The site on this universal stress protein from Alphaproteobacteria poses a mixed chemical problem. It combines strand backbone that needs hydrogen-bond partners, nonpolar side chains that favor burial, and arginines that are costly to strip of water.

Target sequence: MTDVVKKVYDTEDDNQRIFLVVVDNSEEMLVALRFACMRAKSLGGRVALFRDIEPSDYHHWAAVSDLMQQEAREAAEERLNELAQEVVELSGQIPALYIRAGPIEEELIALINEEPTISVLVLAASASKDGPGPLVSHLIGKGTNSCRIPITIVPGNLSASQIDALA

Starting minibinder: MTLRATVELSKDDEEFGENAWVAEIRLIVPGTPEEDDPIVYFIPPGADEPTREELLELLRENFSDNVEFEIVN

The predicted pose of the binder on its target:
């Protein structure tokens, strides 16, 4: 197989911009998702969805039974599949889906390093008076030294019309 | 048709370590309060200060072509 054929396949994949969204239970996550979907639509790119199964959500994850671990993974898959339908409607393309187990900050950075096609991380800051949220706060403080891609943080209270105009 | 936004570029050692560059983007909308929260764009650590042209190129990856940026500072 010649270098030209390898370049064509890799170049087509490398030319597609992939916008990573972290899926959690917050309302502002949906703002980040819409922003990423609109950007992907405009550029002919894709959205990637990342869901973490944190040990802290289950307290002693390493000691939790195989059944509880499987139930957590199945719930994450169901949630990602529901969001994937919305991503297709908004962006026109099927998202890449990632589920990881472990501390969310470490697993997020590890995913970004493992998947060189991921181009931008999109997060939303909570409008809460308690701050922008734990992941955003961590990344702003000390987590970004390991992040090779730019991070876009949108205000979590943007309306759909504001997002559609900006993205 | 064309939206306008201000872009303020700054450096903040506390957010991204010693060489982090941060762009704050605010829409210019008549009647919009000046205290609206910006969109914050973090440039990966270790990058030099982007030139105006480099900053505009980075912003085109993140925003509609219909947005005109007015870089302040």
């Amino acid at each position: 197989m010649t270098d030209v054929v390898k370049k064509v396949y890799d170049t087509e994949d490398d030319n597609q911009r992939i916008f990573l969204v972290v899926v959690d239970n917050s309302e502002e996550m949906l703002v980040a998702l819409r922003f990423a979907c609109m950007r992907a639509k405009s550029l002919g790119g894709r959205v990637a969805l990342f869901r973490d199964i944190e040990p802290s959500d289950y307290h002693h994850w390493a000691a939790v039974s195989d059944l509880m671990q499987q139930e957590a993974r199945e719930a994450a898959e169901e949630r990602l599949n529901e969001l994937a339908q919305e991503v297709v409607e908004l962006s026109g393309q099927i998202p890449a889906l990632y589920i990881r187990a472990g501390p969310i900050e470490e697993e997020l950075i590890a995913l970004i390093n493992e998947e060189p096609t991921i181009s931008v991380l999109v997060l939303a800051a909570s409008a809460s008076k308690d701050g922008p949220g734990p992941l955003v706060s961590h990344l702003i403080g000390k987590g970004t030294n390991s992040c090779r891609i730019p991070i876009t943080i949108v205000p979590g209270n943007l309306s759909a019309s504001q997002i559609d105009a900006l993205a | 048709m064309t939206l306008r936004a201000t872009v303020e570029l700054s450096k903040d050692d506390e957010e991204f370590g010693e060489n982090a560059w941060v762009a704050e983007i605010r829409l210019i909308v008549p009647g919009t309060p000046e205290e609206d929260d910006p969109i914050v764009y973090f440039i990966p650590p270790g990058a030099d200060e982007p030139t105006r042209e480099e900053l505009l190129e980075l912003l085109r990856e993140n925003f509609s072509d219909n947005v005109e940026f007015e870089i302040v500072n």

All structures and outcomes here are computed, and none has been checked by experiment. Swaps are always in the binder, and each mutant is built on and compared with the best design so far.

## Mutant 1

E15P+V67F is predicted to weaken binding greatly. Binder F67 meets target L166 just as valine does, while P15 only grazes target I140 and G141. The contacts do not explain the loss, and the starting design stays.

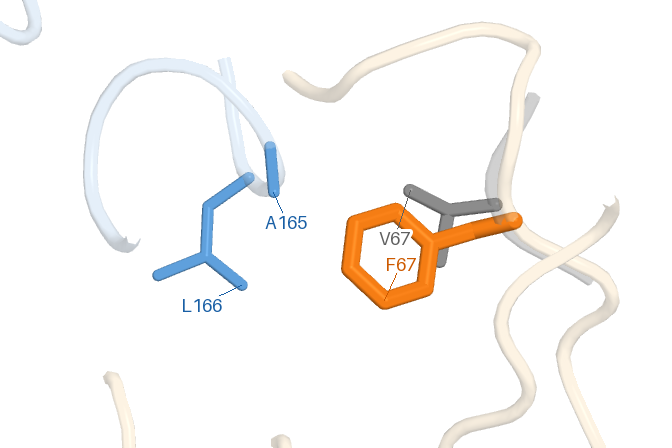
V67F beside target A165 and L166, with the old side chain gray, the new one orange and target residues blue. In every panel, a dashed line is a polar contact in that particular model; only those that persist from model to model count as bonds in the text.

## Mutant 2

A20P+E61F is predicted to boost binding and is carried forward. Helix position 61 trades a salt bridge with target R17 for packing against V5, Y9 and R17, while loop residue P20 gains target T144. Either swap may help by burying more nonpolar surface.

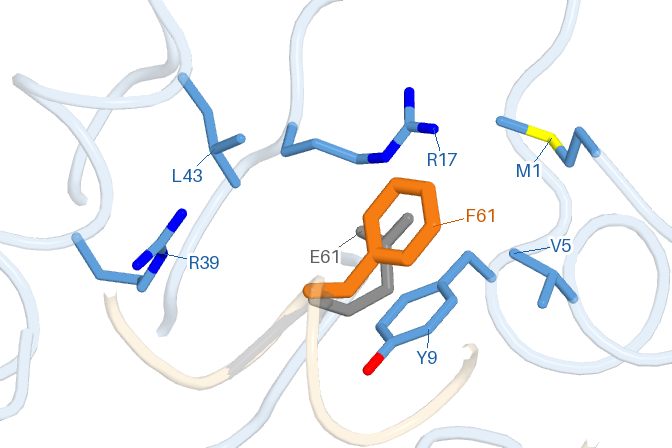
E61F among target V5, Y9, R17 and L43.

## Mutant 3

With E57S+R60M, predicted binding is weaker. Helix residue E57 lies against target M1, T2 and V5 and hydrogen-bonds to T2, whereas serine only brushes T11. Position 60 hardly reaches target R39 either way, so the shorter serine is the likelier cause.

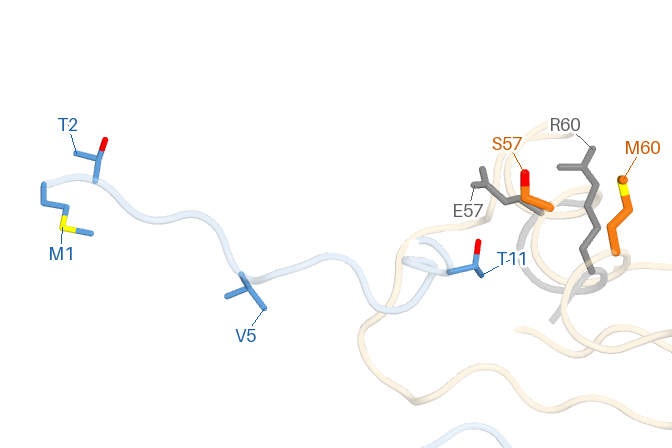
E57S+R60M with target M1, T2, V5 and T11.

## Mutant 4

L3A+P38F is predicted to diminish binding. Trimming L3 in the binder's first strand removes most of its contact with target A165. F38 stays as peripheral to target I153 and P155 as proline, apparently offering no compensation.

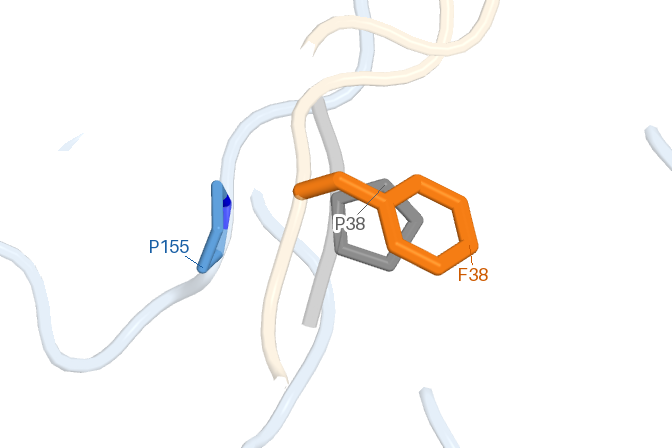
P38F near target P155.

## Mutant 5

F16W+F63K is predicted to be severely damaging. Loop residue F63 rests on target F35 and L166, with a backbone hydrogen bond to R39, and lysine keeps none of this. W16 finds target N145, but the binder shifts. Putting charge at a nonpolar patch plausibly removes an anchor.

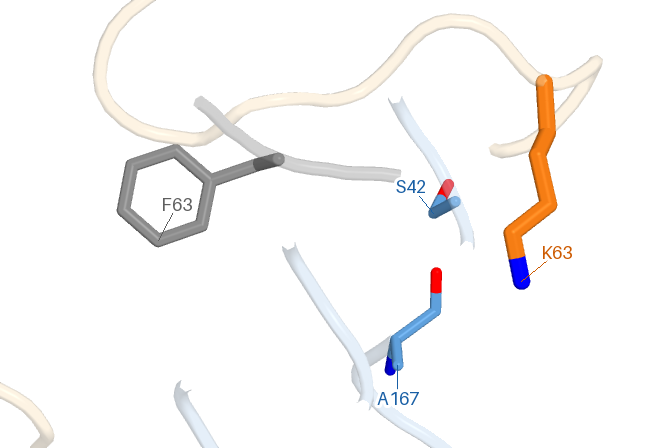
F63K near target S42 and A167, with the old binder overlaid on the new pose.

## Mutant 6

F16Y+F61Y leaves predicted binding about the same and is not kept. Y61 retains target Y9 and R17 and adds hydrogen bonds to R17 and, through backbone, R39, perhaps offsetting the loss of V5. Binder Y16 has no lasting partner.

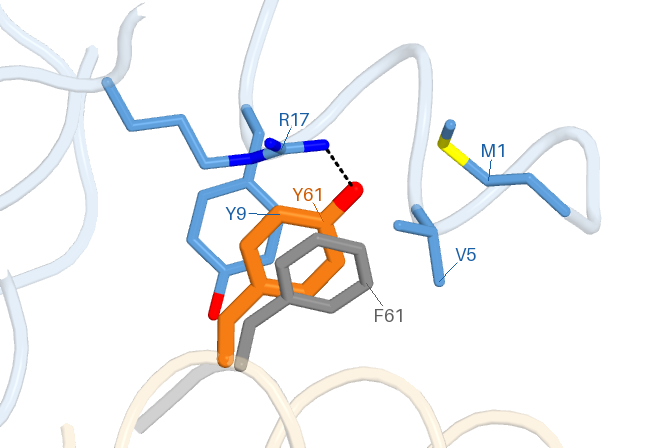
F61Y beside target M1, V5, Y9 and R17.

## Mutant 7

Y41H+V72I is predicted to strengthen binding and becomes the best design so far. On the binder's third strand, histidine preserves the contact with target P150 and the hydrogen bond to Y9, adding another to T152. Its compact polar ring probably matters more than position 72, which stays off the interface.

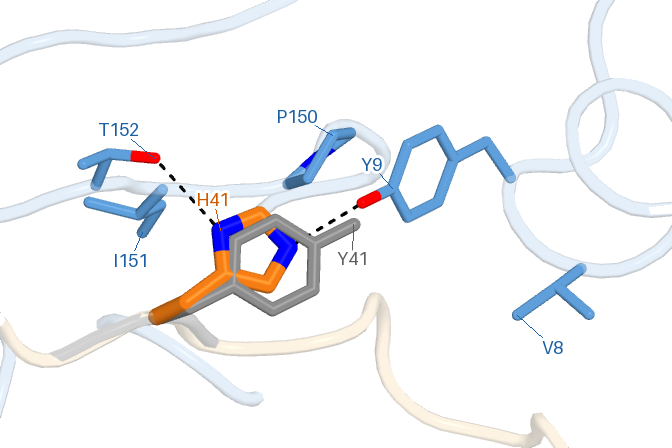
Y41H among target Y9, P150 and T152.

## Mutant 8

P45L+E57W is predicted to bind far worse. Loop position 45 leaves target N145, and position 57 moves from target V4 to Y9 and E12. The binder repositions, its L27 and I39 losing target L166. Lost proline rigidity or tryptophan's bulk could be responsible.

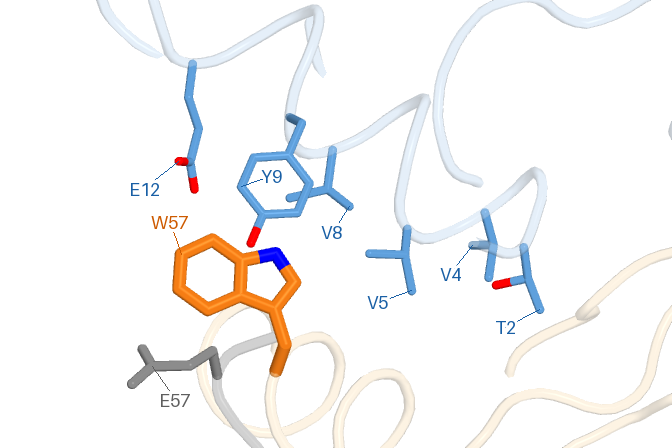
E57W with target V4, Y9 and E12.

## Mutant 9

Predicted binding is weaker for F42T+E57T. Strand residue F42 covers target I140, T144, I151 and I153, but threonine holds only I151, despite an extra hydrogen bond there. Reduced burial is a likely cost, although position 57 also loses target V4.

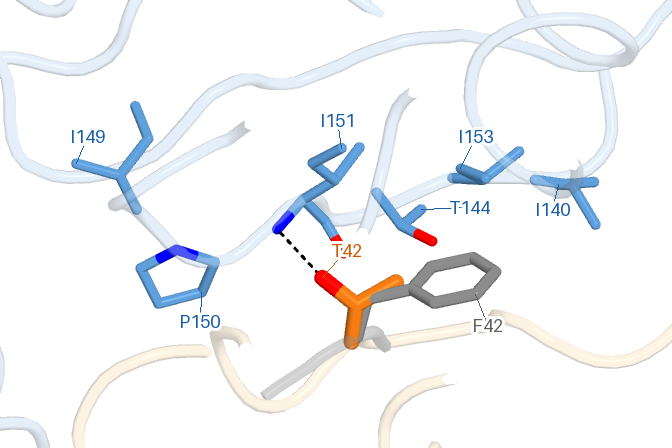
F42T facing target I140, T144, I151 and I153.

## Mutant 10

E57K+N66M is predicted to be tolerated, with no gain to carry forward. Position 57 gives up target V4 for a glancing contact with Y9, and loop position 66 loses its faint touch on target A165. The charge at 57 seems unimportant here.

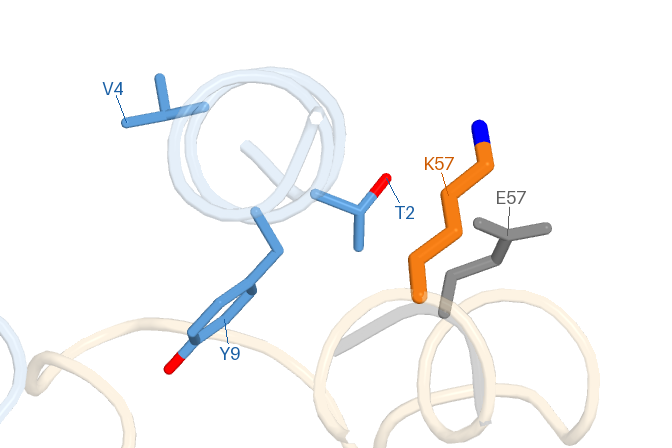
E57K near target T2, V4 and Y9.

## Mutant 11

D37M+F42N is predicted to weaken binding. N42 keeps the backbone pairing with target I151 but sheds all of phenylalanine's packing. Loop residue M37 adds target A125, S126 and A127 to its P155 contact, seemingly too little to replace the ring.

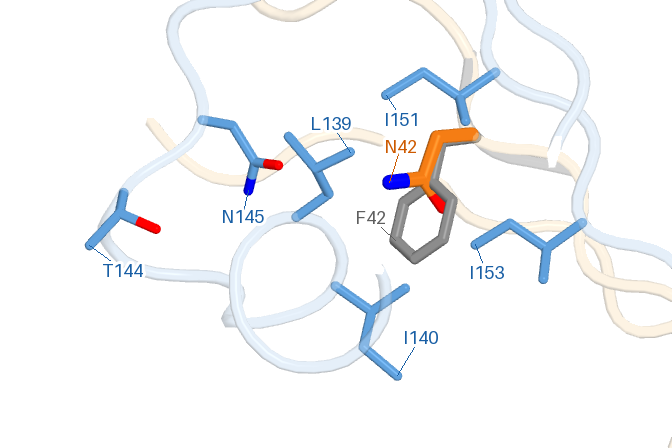
F42N opposite target I140, T144, I151 and I153.

## Mutant 12

P38W+V40F makes little difference to predicted binding and is set aside. Previously marginal, position 38 now touches target P155, N157, L158 and Q162, while F40 reaches a patch including target F35 and L166. The binder shifts, its H41 replacing V40 in pairing with target I153. Contacts lost by binder L3, P20 and D37 may cancel the gains.

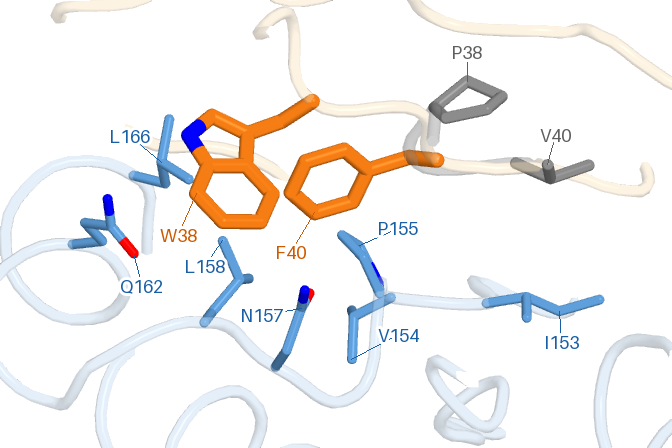
P38W+V40F along target I153, P155, L158 and L166.

## Mutant 13

F61W+F63H is predicted to be damaging. W61 keeps target R17 and L43 but loses M1, V5 and Y9. H63 stays on target F35 and adds a hydrogen bond to the L166 backbone. Extra bulk at 61 or polarity at 63 may outweigh that bond.

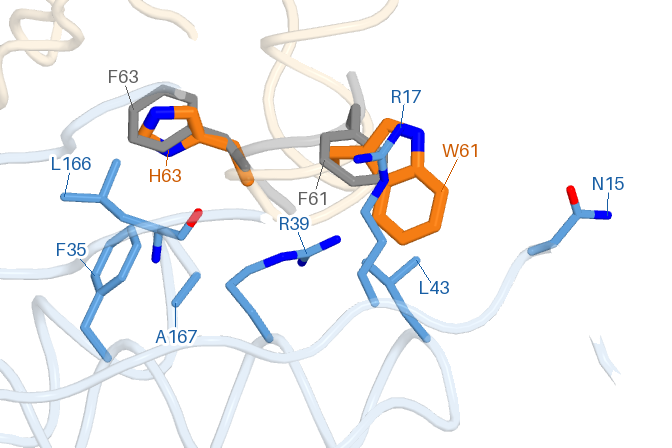
F61W+F63H with target R17, F35, R39, L43 and L166.

## Mutant 14

N19D+D37G is predicted to bind better, and both swaps are kept. Neither new loop residue holds the target: 19 loses a faint contact with target N145, and 37 leaves P155. Instead the binder resettles, bringing its F16 onto target G133, V136 and S137. The benefit looks indirect, possibly arising from glycine's flexibility.

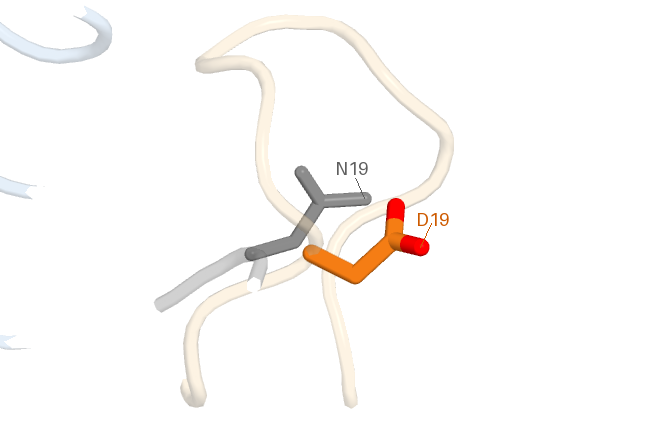
N19D, with the old binder overlaid on the new pose and no target residue close enough to draw.

## Mutant 15

F42T+F61D is predicted to diminish binding sharply. Position 42 exchanges packing against target P150 and T152 for hydrogen bonds to the I151 backbone, while D61 retains the backbone bond to target R39. The pose changes and binder F16 loses its new contacts, suggesting that one or both rings support that arrangement.

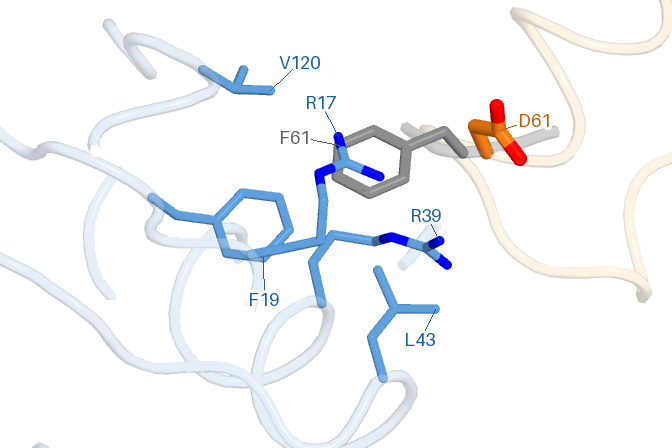
F61D among target R17, F19, R39 and L43.

## Mutant 16

Predicted binding is essentially unchanged by I43R+F63Y, which is not adopted. Strand residue R43 keeps target I151 but trades I140 for hydrogen bonds to L139, T144 and N145. Y63 preserves phenylalanine's contacts and hydrogen-bonds to target T152. Binder F16 disengages from the target helix, perhaps balancing these additions.

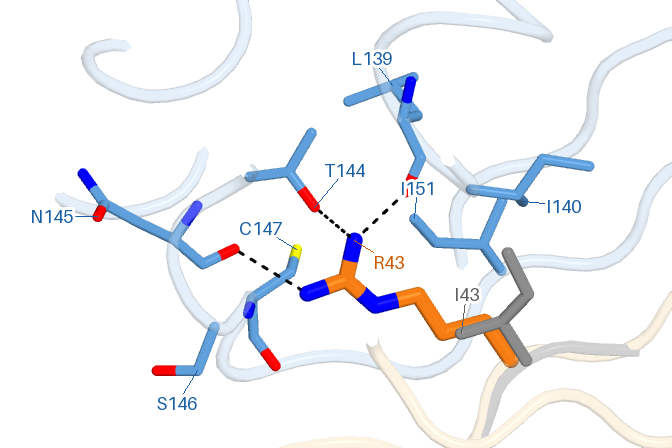
I43R beside target L139, I140, T144, N145 and I151.

## Mutant 17

I39W+F61Y is predicted to bind worse. Strand position 39 only skims target P155 before and after, and Y61 replaces a backbone bond to target R39 with packing against V5, Y9 and R17. The contacts give no clear cause, though tolerance of F61Y in mutant 6 casts suspicion on tryptophan.

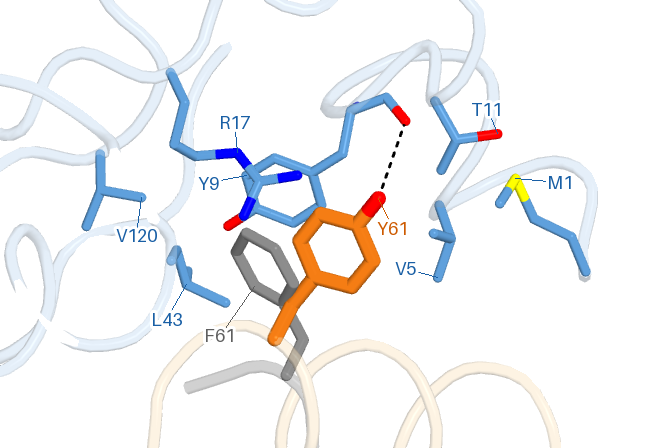
F61Y near target V5, Y9 and R17.

## Mutant 18

I43V+S64K is predicted to be neutral and is not retained. Valine reproduces isoleucine's contacts with target I140 and I151. Loop residue K64 keeps the backbone pairing with target L166 and adds D164 and A165, while binder F16 trades target G133 and S137 for P132.

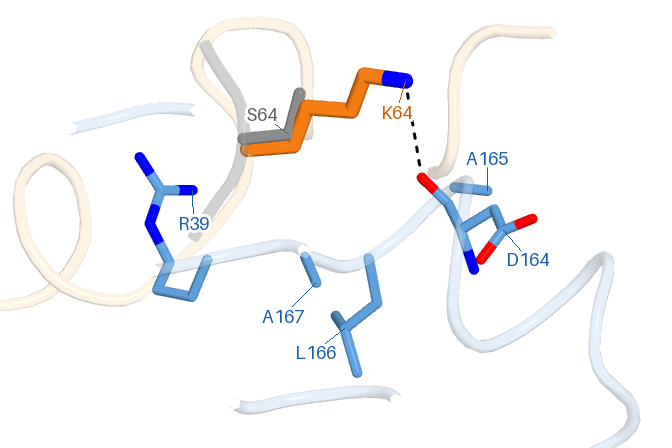
S64K alongside target D164, A165, L166 and A167.

## What the predictions favor

The best design overall is mutant 14, carrying N19D+A20P+D37G+Y41H+E61F+V72I. It is predicted to bind far better than the start, through a confidently modelled interface.

Final sequence: MTLRATVELSKDDEEFGEDPWVAEIRLIVPGTPEEDGPIVHFIPPGADEPTREELLELLRFNFSDNVEFEIIN

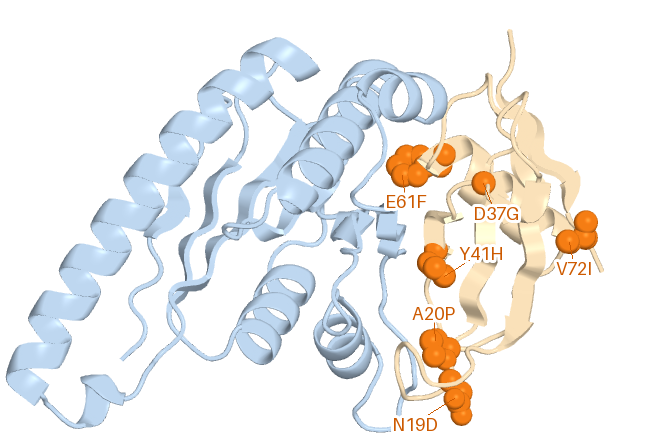
The whole final complex, with the target pale blue, the binder pale orange and side chains that differ from the start as orange spheres.

The predictions favor a paired strand surrounded by nonpolar packing. Binder H41 and I43 pair backbone to backbone with target I153 and I151, and F42 between them covers target P150 and T152. A compact hydrogen-bonding ring suits 41 and phenylalanine suits 42, while 43 accepts isoleucine, valine or arginine.

On one flank, binder position 63 favors phenylalanine or tyrosine against target F35 and L166, with binder L3, V67 and the backbone of 64 also engaging L166. On the other, binder F16 and P20 lie along the target helix from G133 to I140. Phenylalanine is the best-supported choice at binder position 61, although its side-chain contacts vary with the pose.

The models disfavor small polar residues at 42, lysine at 63, trimming L3, and added bulk at 39 or 67. Because every swap comes with a partner, these assignments remain inferences. Extra hydrogen bonds or larger side chains alone do not reliably strengthen predicted binding, especially when existing nonpolar contacts are lost in exchange.